Nanobody design against ribosome-binding factor A

This site on ribosome-binding factor A, from an unclassified Chloroflexota bacterium, sets exposed backbone and acidic side chains beside hydrophobic ones. A binder has to cover the greasy surface while satisfying the polar groups it takes away from water. All structures and outcomes here come from computation, not experiment.

Target: MTFKRADRVNALLQRELGTIISEELADPRIAFSTVTEVKITDDLRSARVHVSVLGDDEQIASTMKALEEATPYLRHELGTRTELRYVPELTFVSDRSAERSARISTLLRQAREREEKS

Starting nanobody: DVQLVESGGGLVQAGGSLRLSCAASGFISIFDHLYWGRQAPGKGREWVSGINLRLDTTAYAKSVKGRFTISRDNAKNTLYLQMNNLKPEDTALYYCARYSPSGNPEFYWGQGTQVTVSS

Structure prediction before any mutation:
Amino acid sequence: MTFKRADRVNALLQRELGTIISEELADPRIAFSTVTEVKITDDLRSARVHVSVLGDDEQIASTMKALEEATPYLRHELGTRTELRYVPELTFVSDRSAERSARISTLLRQAREREEKS
Amino acid sequence: DVQLVESGGGLVQAGGSLRLSCAASGFISIFDHLYWGRQAPGKGREWVSGINLRLDTTAYAKSVKGRFTISRDNAKNTLYLQMNNLKPEDTALYYCARYSPSGNPEFYWGQGTQVTVSS
């Protein structure tokens, strides 16, 4: 697995897209979404953007449609905010991983309690 | 670290009401999403309600819309869920959660508070 250029671009895109979506978009349909992962192709021309949406299936579909409609705006903002030679095409995919990470605060508390006893 | 502590659960008759509280320690950004979820015995987790602070927007699952109201007290850093007209199918462990959607997206859950609705 290559950890070099693609990993840096993935991290950059996740941070910038997350910021643009959370701080700049006014569309209420994105209100409960987060960018969880970005996977860019080796040629850096296409990126799959994983988005977790808090809500039922209807809310998820509404959010994904809003992100697709916003793609030209998001690509424009990426071009002005980054030093990328090419702004990749964006494909948004729904990621249900939010529920898989639901245990994080509980597990961290349990581990901290064990450390304090030792 | 952010800790979320739920309270206000208990036993209530069908048709009754409860108000759940979620006290958050640590800083909550206007860009964070706050929500309530629940897990019934032998069932998966489901989202109940959410609030987006920047967009001043709330959302509800279809099964609770019109009966439950999410709200926040900015001064107390506390999230609330007012539950009215409770039904036996609302019986579940209720938990609050926080997403930070920008930067390093982190997902935090509380331990939950039990709500039991008797017929």
């Amino acid at each position: 697995m290559t950890f070099k250029r693609a990993d840096r671009v993935n991290a950059l895109l996740q941070r910038e897209l997350g910021t643009i979506i959370s701080e700049e978009l006014a569309d209420p349909r994105i209100a409960f979404s987060t960018v969880t992962e970005v996977k860019i192709t080796d040629d850096l021309r296409s990126a799959r953007v994983h988005v977790s949406v808090l809500g039922d299936d209807e809310q998820i579909a509404s959010t994904m449609k809003a992100l697709e409609e916003a793609t030209p705006y998001l690509r424009h903002e990426l071009g002005t905010r980054t030093e990328l030679r090419y702004v990749p095409e964006l494909t948004f995919v729904s990621d249900r991983s939010a529920e898989r990470s639901a245990r994080i605060s509980t597990l961290l508390r349990q581990a901290r309690e064990r450390e304090e006893k030792s | 670290d952010v800790q979320l502590v739920e309270s206000g659960g208990g036993l209530v008759q069908a048709g009754g009401s409860l108000r759940l509280s979620c006290a958050a320690s640590g800083f909550i950004s206007i860009f964070d999403h706050l929500y309530w979820g629940r897990q019934a015995p032998g069932k998966g987790r489901e989202w109940v309600s959410g609030i987006n602070l920047r967009l001043d927007t709330t959302a509800y699952a279809k099964s609770v819309k019109g009966r439950f109201t999410i709200s926040r007290d900015n001064a107390k850093n506390t999230l609330y869920l007012q539950m009215n007209n409770l039904k036996p199918e609302d019986t579940a462990l209720y938990y609050c959660a926080r997403y930070s959607p920008s930067g390093n997206p982190e997902f935090y859950w509380g331990q939950g508070t039990q709500v039991t609705v008797s017929s």

Numbering is sequential along each chain and follows no antibody scheme. Each trial changes the parent, the best binder so far, and is compared with it.

In trial 1, p.Gly50Val and p.Arg54Gln, both in CDR2, make for a far worse predicted binder. The parent's Gly50 grazes target Phe32, while its Arg54 hydrogen-bonds to the backbone of target Ile21, Ser22 and Leu25 and lies against Glu23. The variant has no reliable pose, and neither change can be blamed alone.

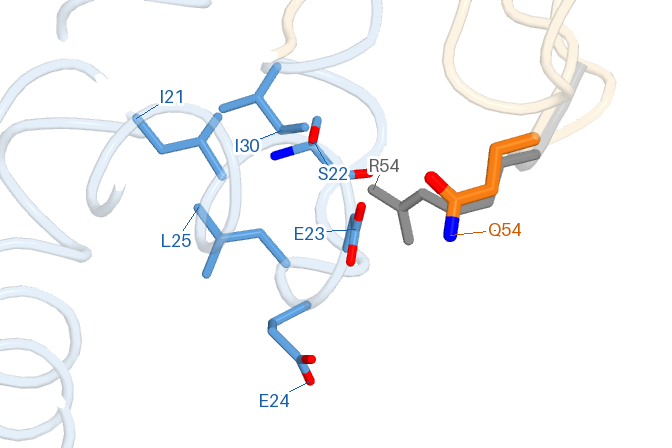
p.Arg54Gln overlaid on the parent's pose, with the old side chain gray, the new one orange, and target Ile21 to Leu25 and Ile30 blue. Throughout, dashed lines are the polar contacts of just the one model drawn; the description keeps to bonds found in a majority of the models.

Trial 2 concerns p.Arg54Thr alone: predicted binding worsens greatly. No dependable pose emerges. Short, branched threonine probably cannot reach the target backbone that arginine engages.

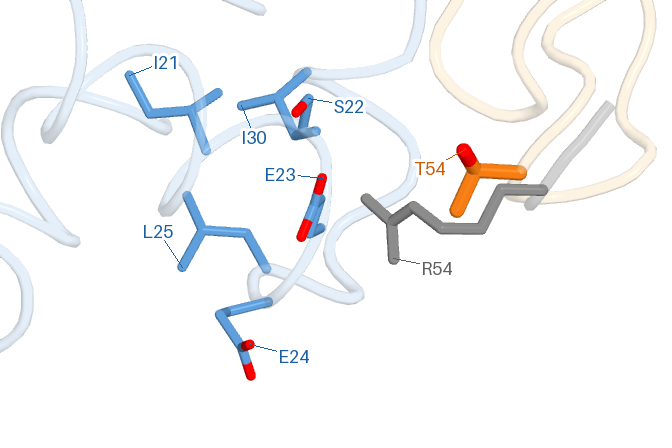
p.Arg54Thr overlaid on the parent's pose, beside target Ile21 to Leu25.

For trial 3, p.Tyr35Gln in CDR1 with p.Asn52Val in CDR2, the computed outcome is a loss. Gln35 still rests on target Leu54, and Val52 on target Ala31 and Phe32, but valine cannot keep asparagine's hydrogen bond to the Ala31 backbone. The pose shifts, and binder Leu55 and Thr57 leave that alanine, which may add to the cost.

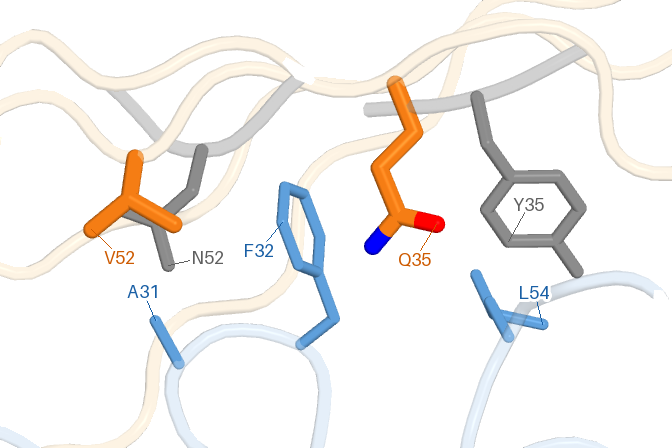
p.Asn52Val and p.Tyr35Gln with target Ala31, Phe32 and Leu54.

Trial 4, p.Ala59Thr, leaves the modelled hold about as it was. Either CDR2 side chain sits against target Phe32, suggesting room for a little extra bulk but no reward. The parent stays.

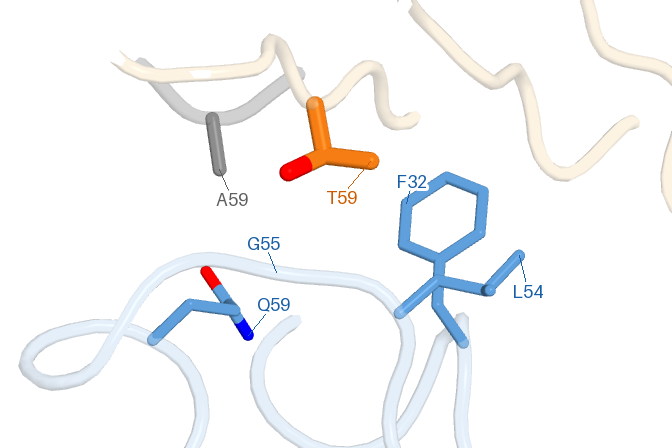
p.Ala59Thr with target Phe32, Leu54, Gly55 and Gln59.

With p.Arg54His in trial 5, predicted binding roughly stays put, and the parent is kept. Histidine gives up arginine's backbone bonds and only brushes target Ser22 and Glu23. The shifted binder loses some packing, but its framework Arg45 and Trp47 reach target Glu99 and Ala98, respectively. Arginine's bonds therefore seem replaceable when other contacts compensate.

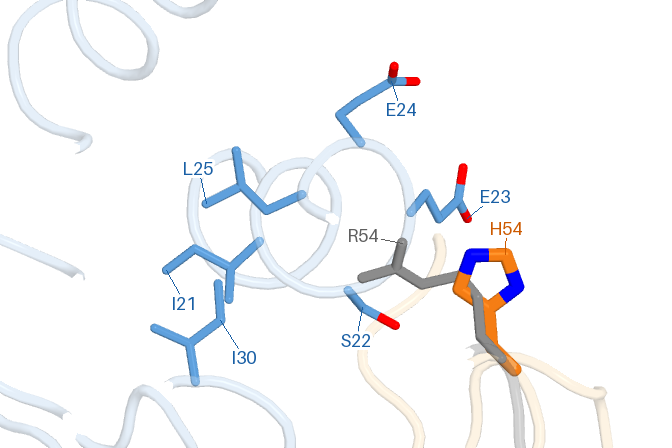
p.Arg54His with target Ile21 to Leu25 and Ile30.

The likely effect of p.Ser102Thr, trial 6, is that modelled binding gets neither stronger nor weaker. This CDR3 serine skims target Ser22 and Glu23, and threonine adds only equally faint contact with Gly18 and Thr19. The change is dropped.

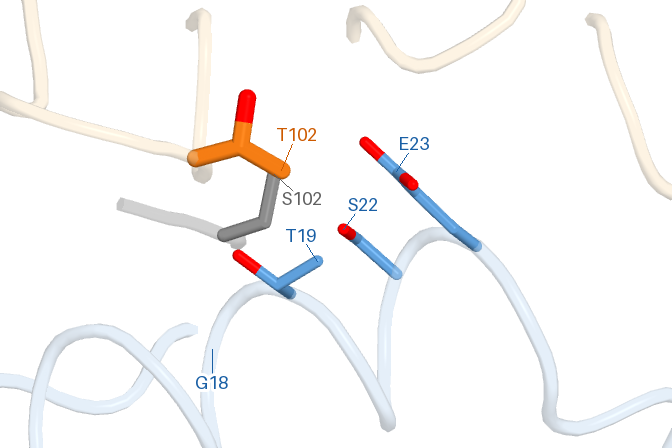
p.Ser102Thr with target Gly18, Thr19, Ser22 and Glu23.

In trial 7, p.Ser102Asp makes for an essentially unchanged predicted binder and is not kept. Aspartate finds no lasting partner, perhaps because target Glu23 repels it. Elsewhere gains offset losses: for example, the backbone of binder Pro101 bonds to target Thr19, while binder His33 releases target Ala31.

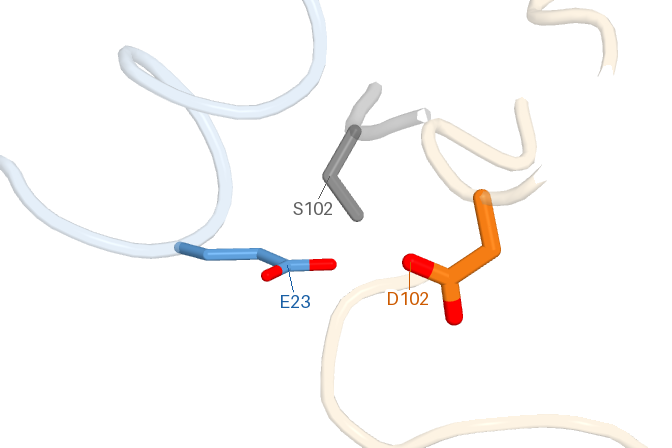
p.Ser102Asp near target Glu23, with the parent overlaid on the new pose.

Trial 8 pairs p.Ile51Gly with p.Ser102His: predicted binding worsens sharply. Both parent residues touch the target only lightly, Ile51 at target Phe32, and the variant cannot be placed reliably, so contacts explain little. Glycine may deprive CDR2 of internal support.

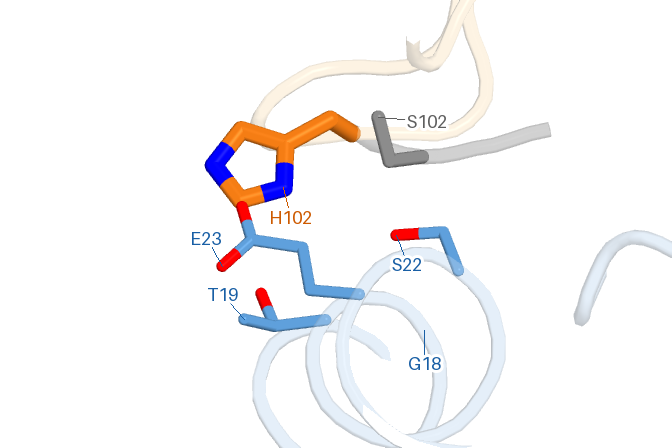
p.Ser102His with target Gly18, Thr19, Ser22 and Glu23.

For trial 9, p.Gly50Leu with p.Leu55Tyr, the computed outcome is a large loss. The parent's Gly50 lies near target Phe32, and its Leu55 covers target Ala26 and Ala31. Either larger side chain could crowd this target loop, though there is no trustworthy pose to check.

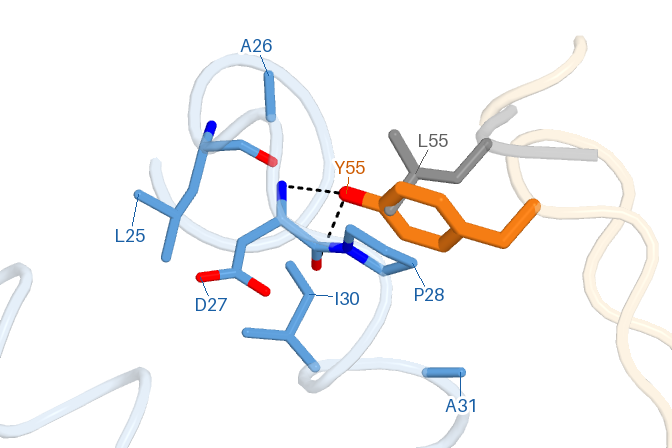
p.Leu55Tyr with target Leu25 to Pro28, Ile30 and Ala31.

Trial 10, p.Arg54Asp with p.Pro101Thr, leaves the modelled hold far looser. Both parent residues contact target Ser22, and no convincing pose survives their replacement. Aspartate would bring negative charge near target Glu23, and losing proline may slacken CDR3, but the effects are not separated.

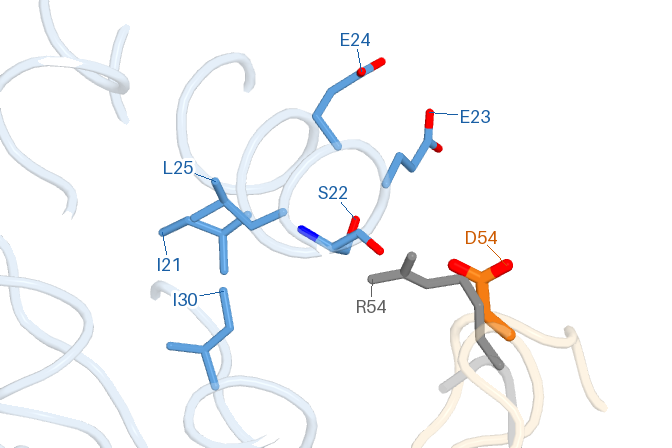
p.Arg54Asp with target Ile21 to Leu25 and Ile30.

With p.Phe31Asn and p.Asn52Thr in trial 11, predicted binding goes down steeply. The parent lays Phe31 against target Glu23 and bonds Asn52 to the backbone of target Ala31. Smaller side chains may forfeit both interactions, although the new pose is too uncertain to tell.

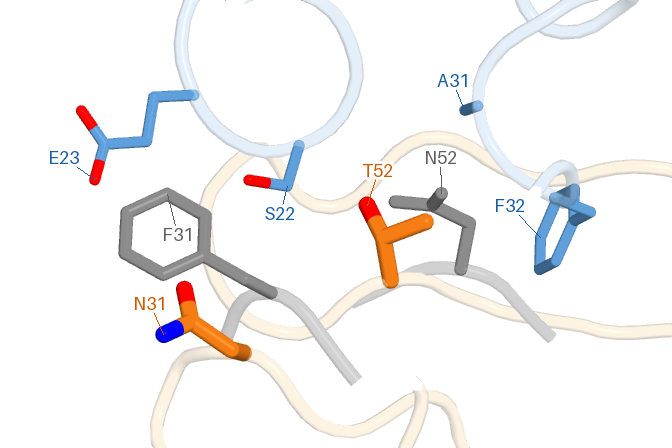
p.Asn52Thr and p.Phe31Asn with target Ser22, Glu23, Ala31 and Phe32.

The expected effect of p.Tyr108Leu, trial 12, is binding of about the same strength. This CDR3 tyrosine scarcely reaches target Ser105 and leucine makes no persistent contact, so there is probably little to lose. The parent stands.

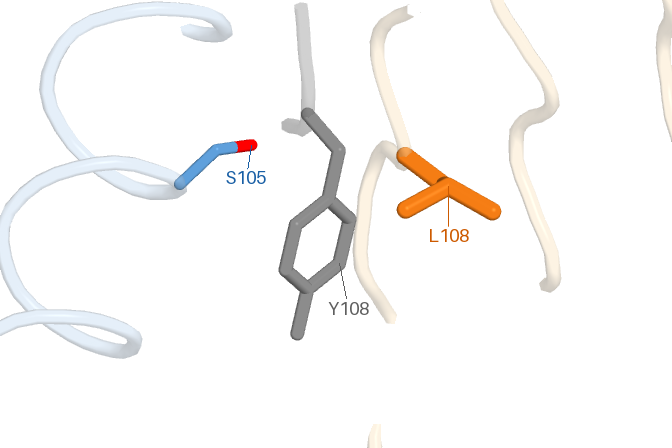
p.Tyr108Leu with target Ser105.

In trial 13, p.Ala59Tyr and p.Pro101Ser make for a much worse predicted binder. The parent's Ala59 meets target Phe32 and its Pro101 meets target Ser22, whereas the variant has no well-defined pose. Tyrosine's bulk, a floppier CDR3 or both could be responsible.

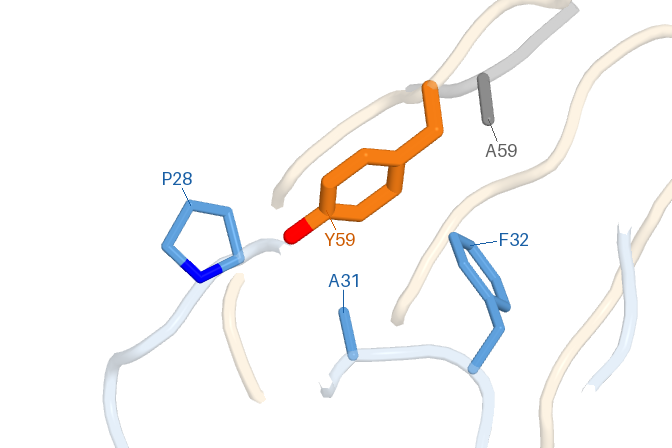
p.Ala59Tyr with target Pro28, Ala31 and Phe32.

Trial 14 combines p.Ala59Tyr with p.Tyr99Lys: predicted binding worsens. The binder sits differently, with its residue 59 moving from target Phe32 to Pro28. In CDR3, Lys99 trades tyrosine's packing against target Thr34 for a bond to the Ala31 backbone. Both Tyr59 variants fare poorly, hinting that the ring fits badly, but neither isolates it.

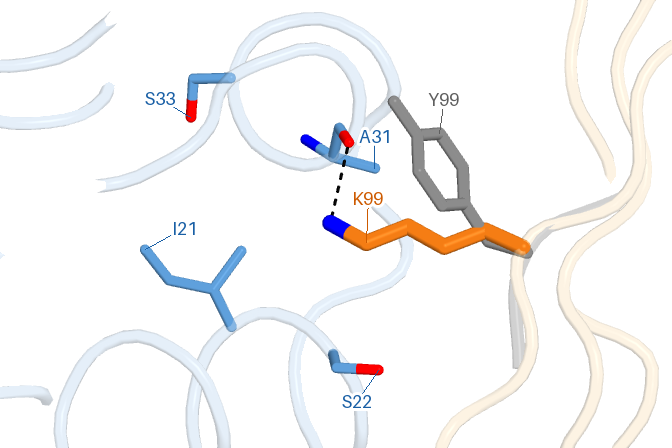
p.Tyr99Lys near target Ile21, Ser22, Ala31 and Ser33, with the parent overlaid on the new pose.

For trial 15, p.His33Phe with p.Ser102Tyr, the computed outcome is a wash, and neither is kept. In a shifted pose, Phe33 in CDR1 exchanges histidine's bond to target Ala31 for packing against Phe32, Ser33 and Leu54. Binder Tyr102 leans on target Ser22 and Glu23 and hydrogen-bonds to the latter. Binder Leu55 and Thr57 also leave Ala31, possibly cancelling the gains.

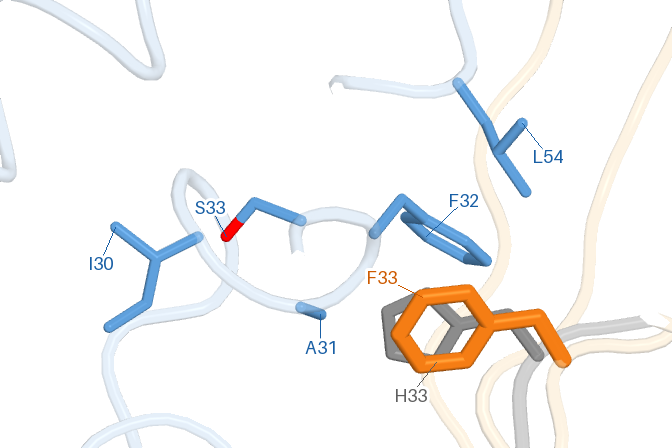
p.His33Phe with target Ile30 to Ser33 and Leu54.

Trial 16, p.Tyr99Phe with p.Pro101Leu, leaves the modelled hold much as it was. The pose shifts, Phe99 keeps target Thr34 and adds Ser52, and binder residue 101 moves from target Ser22 to Thr34. Proline thus seems dispensable in this hydrophobic pairing. The starting design remains the parent.

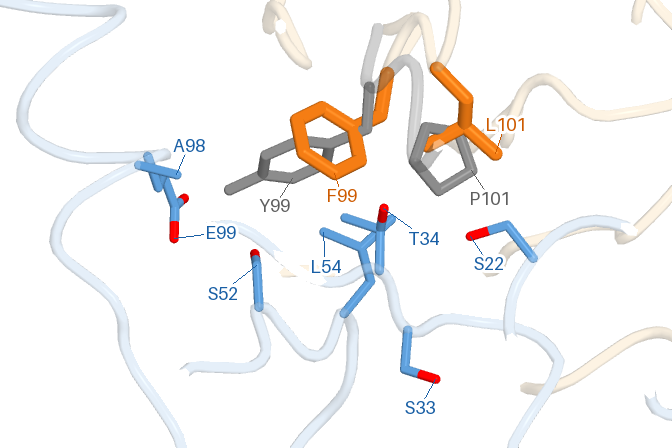
p.Tyr99Phe and p.Pro101Leu with target Ser22, Thr34, Ser52 and Leu54.

With p.Tyr35Ile in trial 17, predicted binding goes up, and the variant becomes the parent. The contacts do not explain why: isoleucine touches target Leu54 more lightly than tyrosine, and binder Pro101 leaves target Ser22. A compact aliphatic side chain may simply fit more easily here.

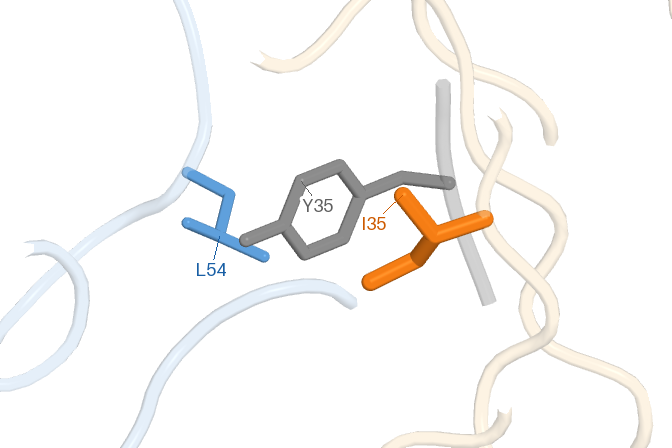
p.Tyr35Ile with target Leu54.

The expected effect of p.His33Gln with p.Asn104Phe, trial 18, is far stronger binding, and both join Ile35 in the parent. Gln33 keeps histidine's contacts with target Ala31 and Phe32, and its amide adds a bond to the backbone of target Ser33. In CDR3, where Asn104 has no stable partner, Phe104 lies across target Ala11, Gln14 and Arg15, whose aliphatic portions can seat a ring. Binder Ile35 settles against target Leu54, although binder Lys65 loses a salt bridge to target Asp56. Either change could drive the gain.

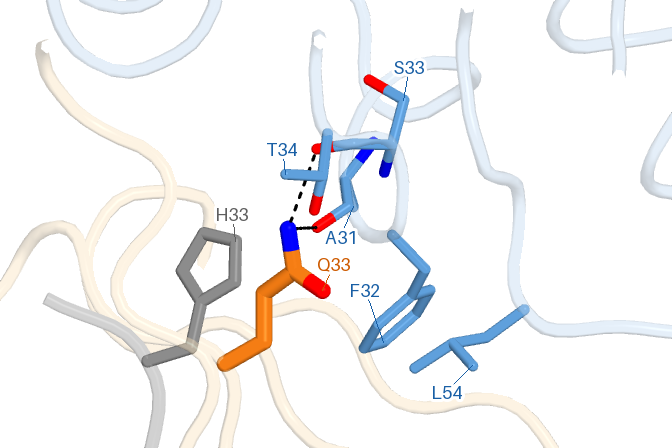
p.His33Gln with target Ala31 to Thr34 and Leu54.

In trial 19, p.Phe104Asn and p.Glu106Gln make for a far worse predicted binder, so the parent stays. The ring's contacts with the target helix vanish, the pose shifts, and binder Ser102 loses a bond to target Thr19. Binder residue 106 has no lasting contact in either form. That points to Phe104 as important, though removing the charge at 106 may also matter.

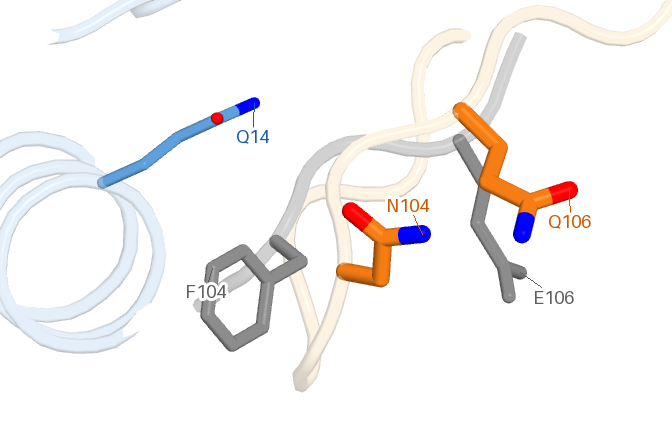
p.Phe104Asn and p.Glu106Gln near target Gln14, with the parent overlaid on the new pose.

The best design is that of trial 18, carrying p.His33Gln, p.Tyr35Ile and p.Asn104Phe. It is predicted to bind far better than the start, with a confidently modelled interface.

Final design: DVQLVESGGGLVQAGGSLRLSCAASGFISIFDQLIWGRQAPGKGREWVSGINLRLDTTAYAKSVKGRFTISRDNAKNTLYLQMNNLKPEDTALYYCARYSPSGFPEFYWGQGTQVTVSS

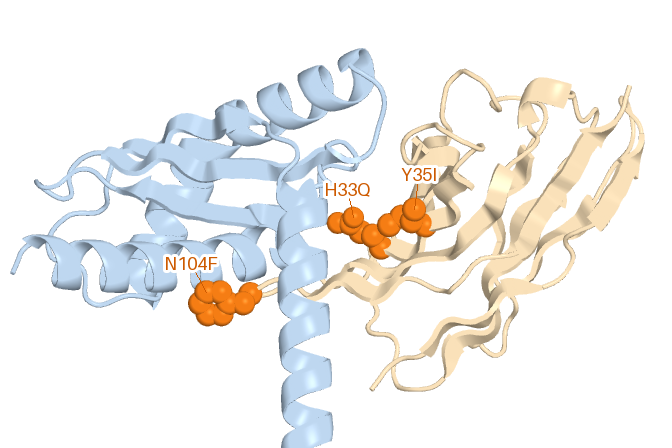
The whole final complex, with the target pale blue, the binder pale orange and the side chains that differ from the start as orange spheres.

The predictions favor a binder that hydrogen-bonds to the target's backbone and packs hydrophobic groups around those bonds. Amides at binder positions 33 and 52 serve the target's Ala31 to Ser33 stretch, and binder Arg54 serves target Ser22 and Leu25, with histidine tolerated in a shifted pose. For packing, they favor compact Ile35 beside target Leu54 and, on the evidence of paired changes, an aromatic ring at 104 against target Ala11, Gln14 and Arg15. Single changes at binder 102 and 108 bring no predicted gain. The clearest thing to avoid is threonine at 54. Less certainly, because they appear only in pairs, the predictions also disfavor glutamine or aspartate at 54, added bulk at 50 or 55, tyrosine at 59, branched replacements for Asn52, and small polar residues at 101.